# Interface mutations in a minibinder against a Diaporthe CFEM protein

The target is a CFEM domain-containing protein from the fungus Diaporthe. Its binding site is a mostly helical surface on which a patch of alanines lies between charged and polar residues. The binder is a 91-residue minibinder.

Target sequence: MKFSNQTPTLPTVKMQFKTLFSLSVAIVGAIAADEDPLSQLPECAKSKLTAAFQATGCTSQTDTACWCPNADLKSSVQNVVGGTTVCTSADDRKLIGDLWNEKCPDNTITIA

Starting binder sequence: SQAAELKEFAKFVRELAEETGMSEKDVLKEGLEELKKKYDFKKFLFLARLVRAYVREEDSAEDLAEIVSPDKREVLLRIGSRFKEKIEAAQ

Computed backbone of the complex, before any changes:
């Protein structure tokens, strides 16, 4: 006489959805990269203007109400755009100035 | 607000004292008092944050000097170099 008692095995969670999560993450990452002003800076000015932004005490690049009125940040951007020692390329200087004027239309700088 | 700015200043002095191994009083005397006397408080905080970035090796003194006007460059470099020397001596 044989007694066979087997506990029912719960169904295992399917692990086949990993590919779908990977695709979603890639899509979100691409969208976020297009919105960050500091990531759009040419390499000649990226480190310096990142430091100036951090010196404002503002924590978010999307919080333009915080950093657009900051006179010291504006002066730093004007120094970079108005001189040739940080960025020697006129196209780079114009890109920086255009980015500032796009994000801060009520507090623009002069682009040479 | 003025209260938030005073809190930020006190926090900055305390952090720099911890990083340099100096007393908070000596941090004030070694250069921050000069900035505080010369500039309004918002500009002082901006310049003090640049000094901190240099001290923490996030940027070079020469690179930071290029984003400020020439009249602030000498003060920034002198103060930043002084604090960096203290940090190196404490390590």
């Amino acid at each position: 006489m044989k007694f066979s008692n087997q506990t029912p095995t719960l169904p295992t969670v399917k692990m086949q959805f990993k590919t779908l999560f990977s695709l979603s993450v890639a899509i979100v990452g691409a969208i976020a990269a297009d919105e960050d002003p500091l990531s759009q800076l040419p390499e000649c000015a990226k480190s310096k203007l990142t430091a100036a932004f951090q010196a404002t005490g503002c924590t978010s690049q999307t919080d333009t109400a915080c950093w657009c009125p900051n006179a010291d940040l504006k002066s730093s951007v004007q120094n970079v755009v108005g001189g040739t020692t940080v960025c020697t390329s006129a196209d780079d200087r114009k890109l920086i100035g255009d980015l500032w004027n796009e994000k801060c239309p009520d507090n623009t700088i002069t682009i040479a | 607000s003025q209260a938030a700015e005073l809190k930020e200043f006190a926090k900055f002095v305390r952090e720099l004292a911890e990083e340099t191994g100096m007393s908070e009083k000596d941090v004030l005397k070694e250069g921050l008092e000069e900035l505080k006397k010369k500039y309004d408080f918002k500009k002082f905080l901006f310049l003090a944050r640049l000094v901190r970035a240099y001290v923490r090796e996030e940027d070079s003194a020469e690179d930071l000097a290029e984003i400020v006007s020439p009249d602030k460059r000498e003060v920034l470099l002198r103060i930043g170099s002084r604090f960096k020397e203290k940090i190196e001596a404490a390590q």

All structures and outcomes here are computed, and none has been confirmed by experiment.

In the starting design, binder helix 4 sets F46, R49 and L50 against target A55, while its K43 pairs with target D72. Binder helix 5 sets D63, E66 and I67 against target K48. Each mutant is built on the running best, initially this design, and its mutations carry forward only where stated.

## D to Q at position 63, S to L at position 69

Against the target, Q63 with L69 makes for a worse predicted binder. Binder D63 forms a salt bridge with target K48, and S69 grazes target N79. The mutant cannot be placed reliably on the target. Neutral glutamine gives up the charge pair, a plausible cost, although the bulkier L69 may also contribute.

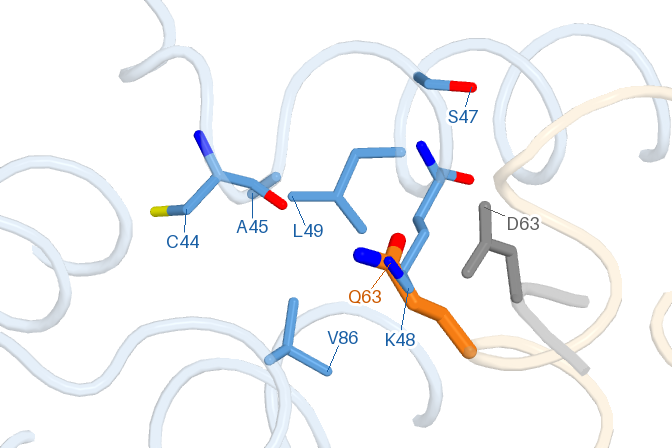
Binder D63 (old side chain, gray) becomes Q63 (new, orange) beside target S47, K48 and V86 (blue). In every panel, a dashed line is a polar contact in that particular model; the description keeps to bonds found in a majority of the models.

## F to Y at position 46, I to M at position 67

Relative to the running best, Y46 with M67 is predicted to disfavor complex formation. Binder F46 rests against target A52, A55, T56 and D72. Binder I67 contacts target K48 and A52 and makes backbone hydrogen bonds to S76 and N79. No dependable binding mode emerges, perhaps because of the added hydroxyl or the more flexible methionine.

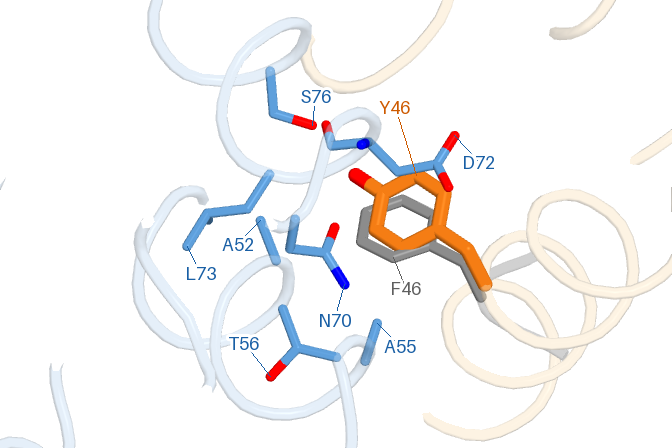
Binder F46 becomes Y46 near target A52, A55, T56 and D72.

## F to Y at position 46, I to T at position 67

The Y46/T67 mutant is expected to bind less avidly than the running best. Its placement is uncertain. Threonine keeps isoleucine's branching but offers less nonpolar surface to target K48 and A52. Because Y46 recurs, the effect of position 67 cannot be separated.

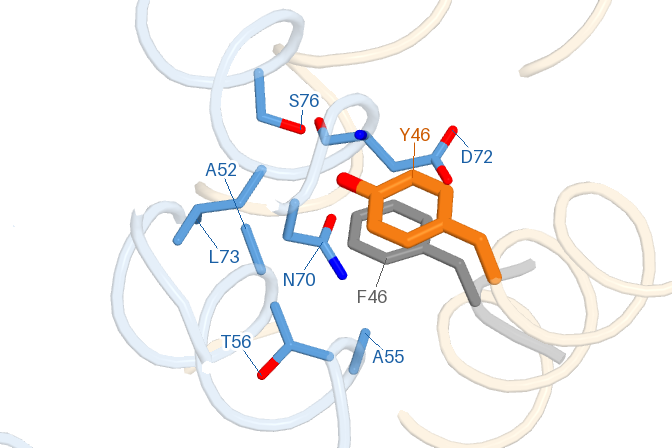
Tyrosine replaces binder F46 beside target A52, A55 and L73.

## F to L at position 46, E to V at position 66

Judged against the running best, L46 with V66 confers diminished predicted binding. The complex is poorly defined. Leucine may cover less of the alanine patch than the phenyl ring, while valine removes the reach and negative charge of binder E66, which lies against target K48 and V86.

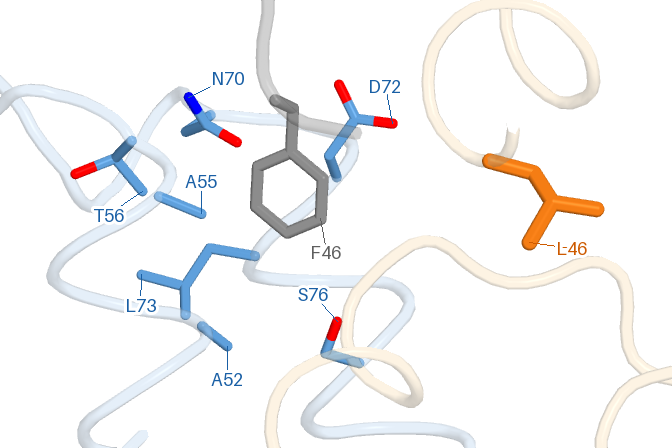
Leucine replaces binder F46 near target A52, A55 and T56.

## K to R at position 43, S to K at position 81

R43 with K81 makes for a better predicted binder, and this mutant becomes the running best. Arginine keeps lysine's salt bridge to target D72, and binder position 81 has no lasting target contact in either form.

The binder shifts: F46 now reaches target L73, L50 reaches target A51, and R49 adds a hydrogen bond to the target T56 backbone. Binder D59, formerly hydrogen bonded to target S47, now only brushes S47 and A51. The new seating may explain the gain, but neither mutation can be credited alone.

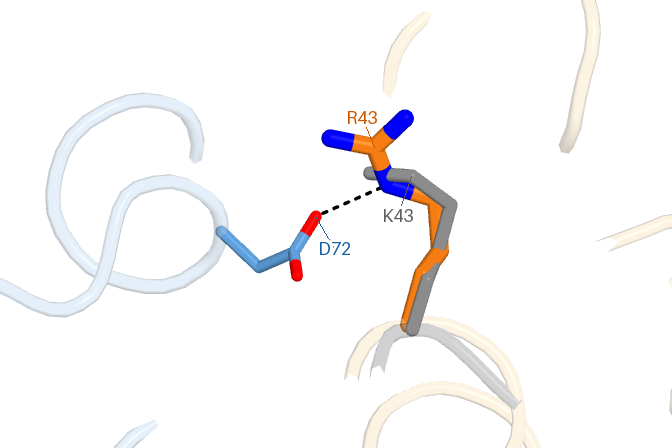
Binder K43 becomes R43 beside target D72.

## F to Y at position 46, R to I at position 49

Relative to the running best, Y46 with I49 is predicted to strongly disfavor complex formation. The mutant has no reliable placement. Isoleucine's side chain cannot reproduce the hydrogen bonds from binder R49 to the backbone of target A55 and T56, and tyrosine again brings a hydroxyl to a largely nonpolar contact.

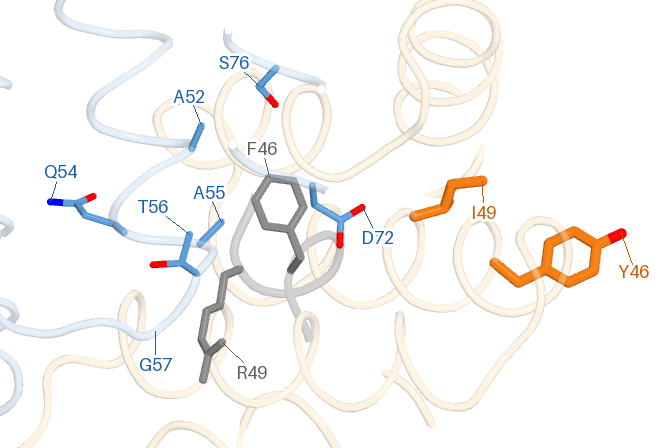
Binder Y46 and I49 replace F46 and R49 near target A55, T56 and D72.

## F to R at position 46, L to Y at position 50

The R46/Y50 mutant is expected to bind far less avidly than the running best. No clear complex emerges. Arginine puts a charge where F46 covers target A52, A55 and L73, and tyrosine may be too large for the place L50 occupies against target A51 and A55.

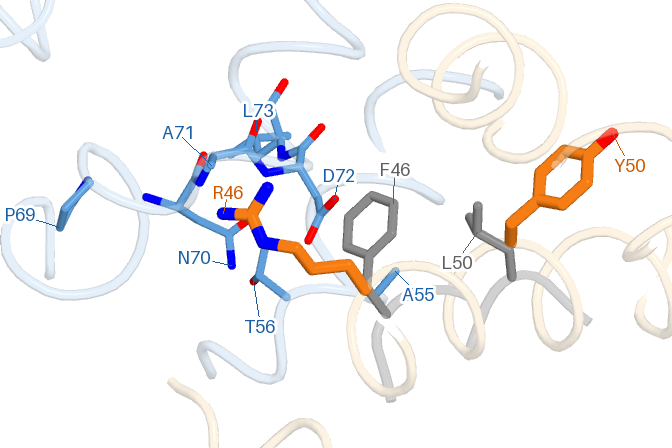
Binder R46 and Y50 replace F46 and L50 near target A55, D72 and L73.

## L to I at position 45, L to F at position 50

Judged against the running best, I45 with F50 confers greatly diminished predicted binding. Binder L45 only skims target A55, whereas L50 sits directly on A51 and A55. Both replacements are hydrophobic, yet the binding mode becomes uncertain, which suggests that shape matters at one or both positions.

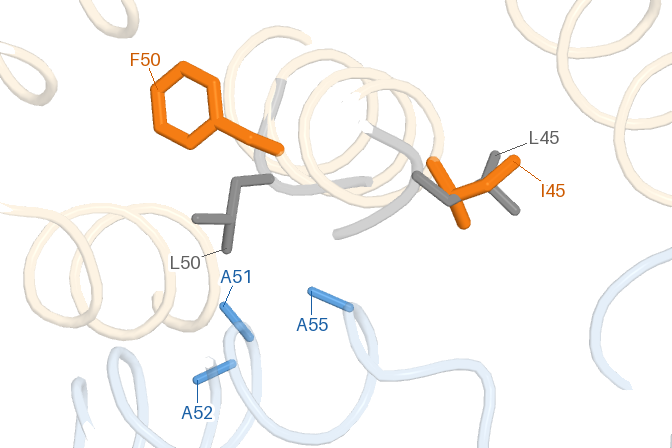
Binder I45 and F50 replace L45 and L50 beside target A51, A52 and A55.

## R to K at position 43, D to I at position 59

K43 with I59 makes for a far better predicted binder. The restored lysine keeps the salt bridge to target D72. Where binder D59 only brushes target S47 and A51, I59 settles against A51, and the binder shifts again.

A nonpolar side chain plausibly suits alanine's methyl group better than a carboxylate, which is costly to remove from water, although the two mutations are not tested separately. The running best now carries K43, I59 and K81.

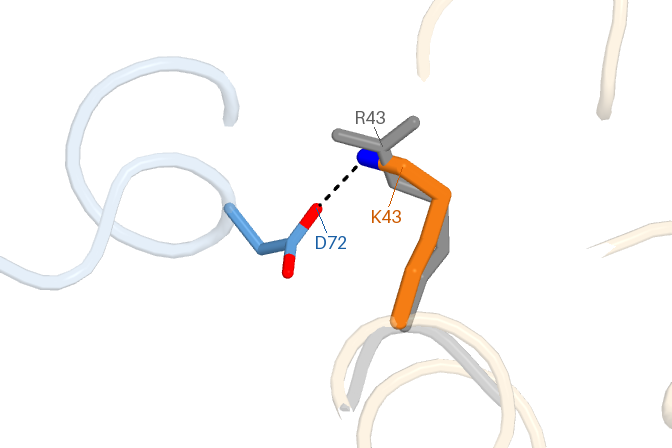
Binder R43 becomes K43 beside target D72.

## K to N at position 42, E to W at position 66

Relative to the running best, N42 with W66 is predicted to strongly disfavor complex formation. Tryptophan keeps contact with target K48 and V86 and adds T85, but forfeits the salt bridge from E66 to target K48. Binder position 42 stays marginal, near target D72.

Elsewhere, binder D63 gains a hydrogen bond to target S47, F46 loses target L73, and binder V68 loses its backbone hydrogen bond to target N79. The new contacts apparently do not repay these losses.

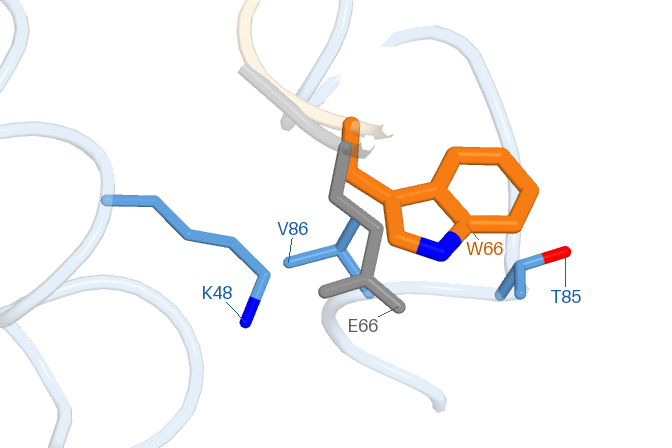
Binder E66 becomes W66 near target K48, T85 and V86.

## K to R at position 43, I to A at position 67

The R43/A67 mutant is expected to bind far less avidly than the running best. Its position on the target is unresolved. Since R43 pairs with target D72 in an earlier design, suspicion falls more on A67, which removes most of the side chain lying against target K48.

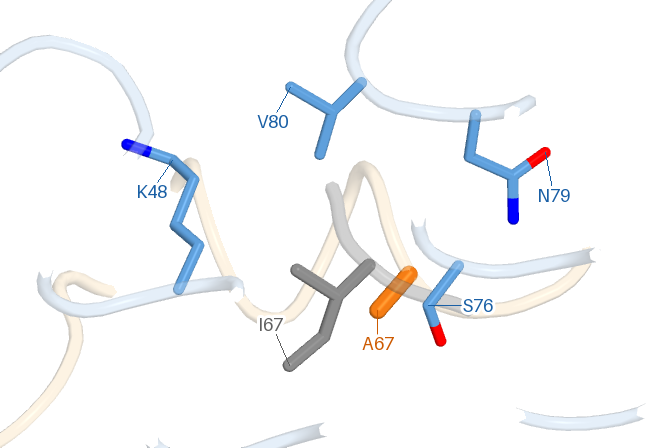
Binder I67 becomes A67 near target K48, S76, N79 and V80.

## V to M at position 55, R to F at position 56

Judged against the running best, M55 with F56 confers much weaker predicted binding. Neither original residue touches the target consistently, so the contacts explain neither the drop nor the mutant's uncertain placement.

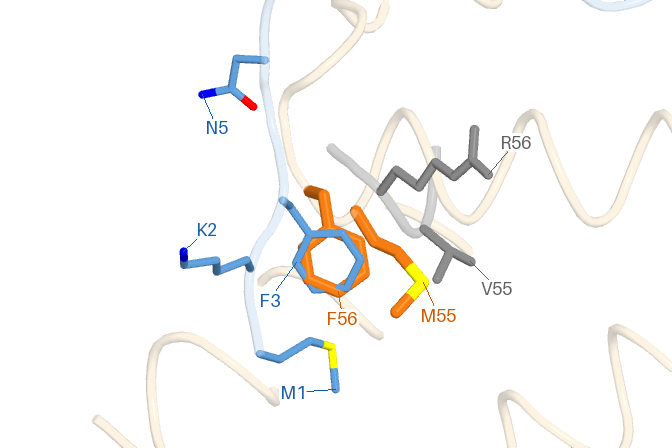
Binder M55 and F56 replace V55 and R56, shown with target M1, K2, F3 and N5.

## S to Y at position 69, Q to V at position 91

Y69 with V91 makes for a far worse predicted binder. Binder S69 lightly touches target N79, Q91 has no regular partner, and the mutant lacks a dependable binding mode. A large ring might disturb the neighboring backbone hydrogen bonds from binder I67 and V68.

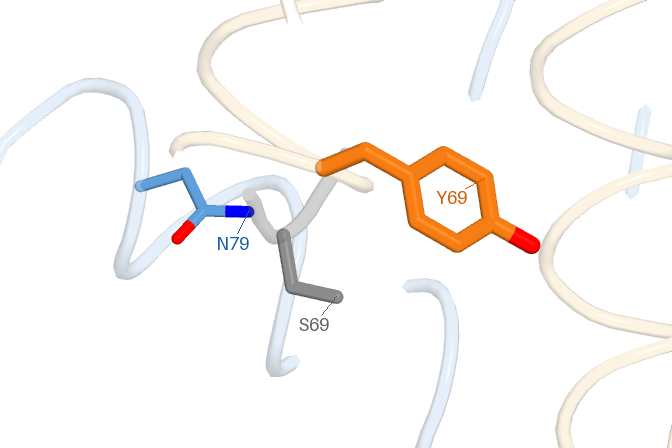
Binder S69 becomes Y69 beside target N79.

## K to A at position 43, R to D at position 56

Relative to the running best, A43 with D56 is predicted to strongly disfavor complex formation. No reliable arrangement is found. Alanine removes the salt bridge to target D72, a likely cost, though the charge reversal at binder position 56 may matter despite its lack of steady contacts.

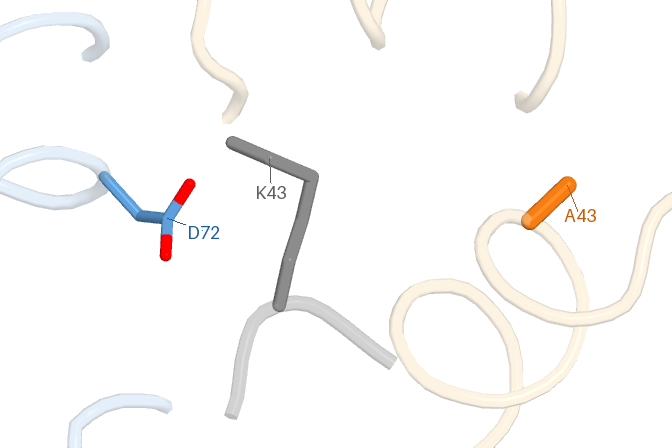
Binder K43 becomes A43 beside target D72.

## R to N at position 49, I to L at position 67

The N49/L67 mutant is expected to bind far less avidly than the running best. The complex is ill defined. Asparagine may be too short to reach the backbone of target A55 and T56, and leucine may fit target K48 differently from isoleucine.

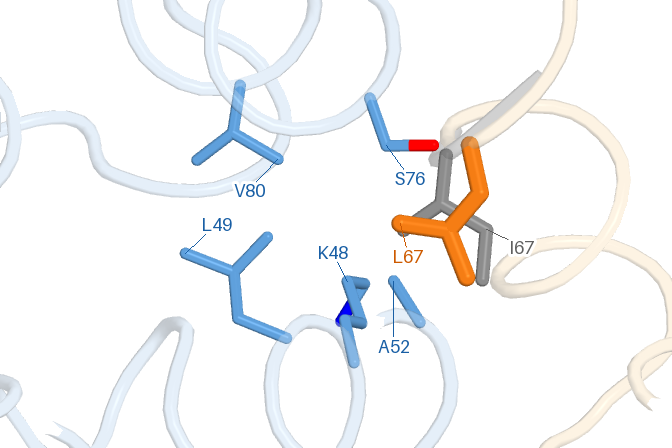
Binder I67 becomes L67 near target K48, A52 and S76.

## L to A at position 45, R to V at position 56

Judged against the running best, A45 with V56 confers greatly diminished predicted binding. The mutant cannot be placed with confidence. The original residues offer only a glancing contact from L45 to target A55, too little to explain the result.

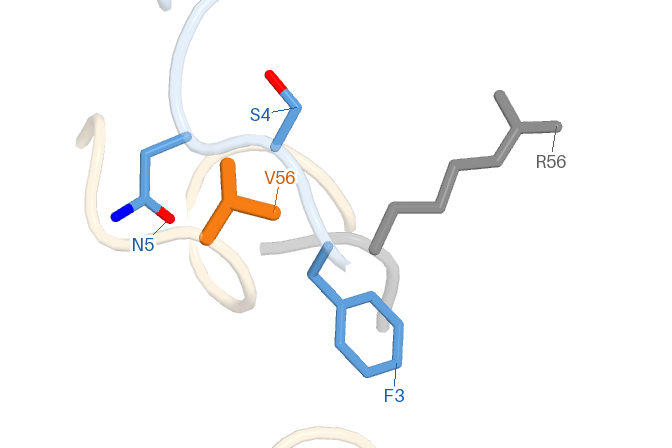
Binder R56 becomes V56, shown with target F3, S4 and N5.

## F to Q at position 46, Q to L at position 91

Q46 with L91 makes for a far worse predicted binder. Its binding mode is unresolved. Binder Q91 has no steady target contact, so the likelier cause is a polar amide replacing the ring that spans target A52, A55, T56, D72 and L73.

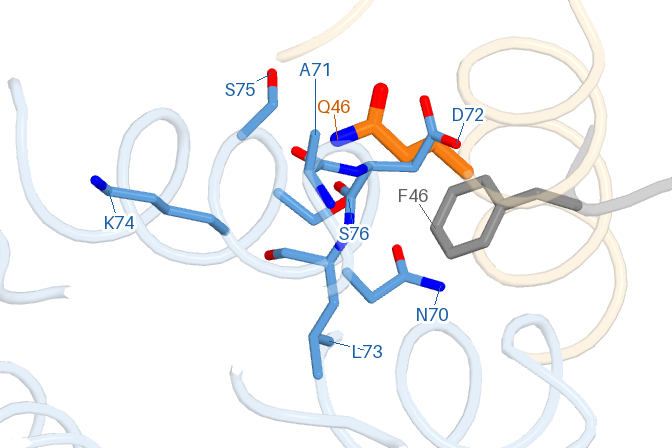
Binder F46 becomes Q46 near target D72, L73 and S76.

## R to Y at position 49, V to L at position 55

Relative to the running best, Y49 with L55 is predicted to strongly disfavor complex formation. No trustworthy placement results. Rigid tyrosine probably cannot match arginine's hydrogen bonds to the backbone of target A55 and T56. Binder V55 has no consistent contact, but its replacement could also contribute.

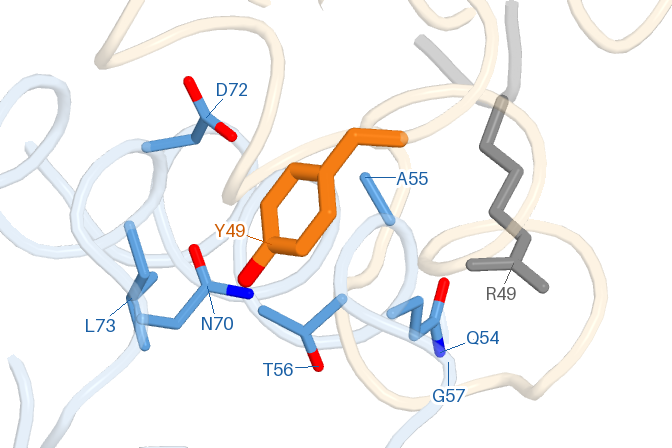
Binder R49 becomes Y49 near target A55, T56 and G57.

## E to L at position 57, I to A at position 87

The L57/A87 mutant is expected to bind far less avidly than the running best. The binder shifts, but neither position holds a target contact before or after, so direct contacts do not account for the loss.

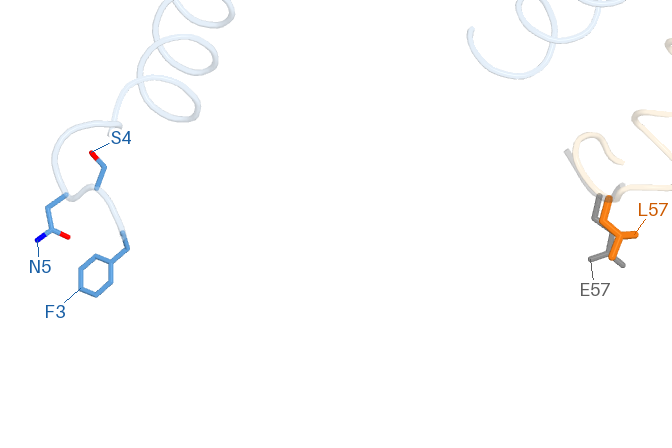
Binder E57 becomes L57, shown with target F3, S4 and N5.

## The best design and what the predictions favor

The best design overall differs from the start by D to I at position 59 and S to K at position 81. It is predicted to bind far better than the start, through a confidently modelled interface.

Final binder sequence: SQAAELKEFAKFVRELAEETGMSEKDVLKEGLEELKKKYDFKKFLFLARLVRAYVREEISAEDLAEIVSPDKREVLLRIGKRFKEKIEAAQ

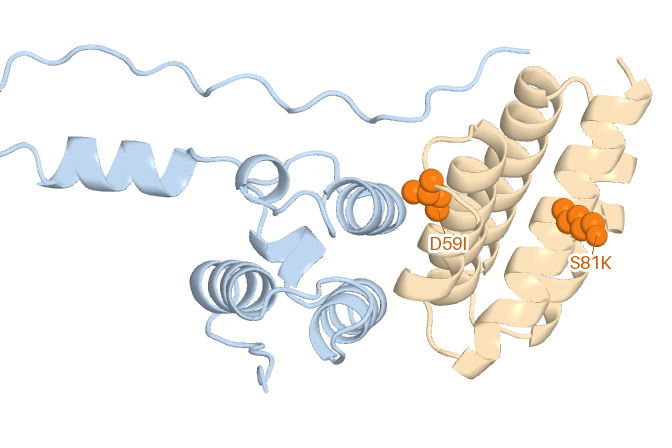
The final complex shows the target in pale blue and the binder in pale orange, with the changed side chains I59 and K81 as orange spheres.

The predictions favor a nonpolar center: a phenyl ring at binder position 46 over target A52, A55 and L73, leucine at 50 against target A51 and A55, and isoleucine at 59 against target A51. Complementary charges flank it, with lysine or arginine at binder position 43 facing target D72, and acidic residues at 63 and 66 facing target K48. Binder R49 supplies a long hydrogen bond donor for the backbone of target A55 and T56. Binder I67 lies against target K48 and makes backbone hydrogen bonds to target S76 and N79, the latter shared with binder V68.

The predictions disfavor mutants that remove these charge pairs, replace F46, R49 or I67, or add bulk at 50 or 69. Mutants altered at binder positions 45, 55, 56, 57 and 87 also fare poorly, so sparse contact does not make a position safe to change. Because every mutant carries two mutations, each single-position preference remains an inference.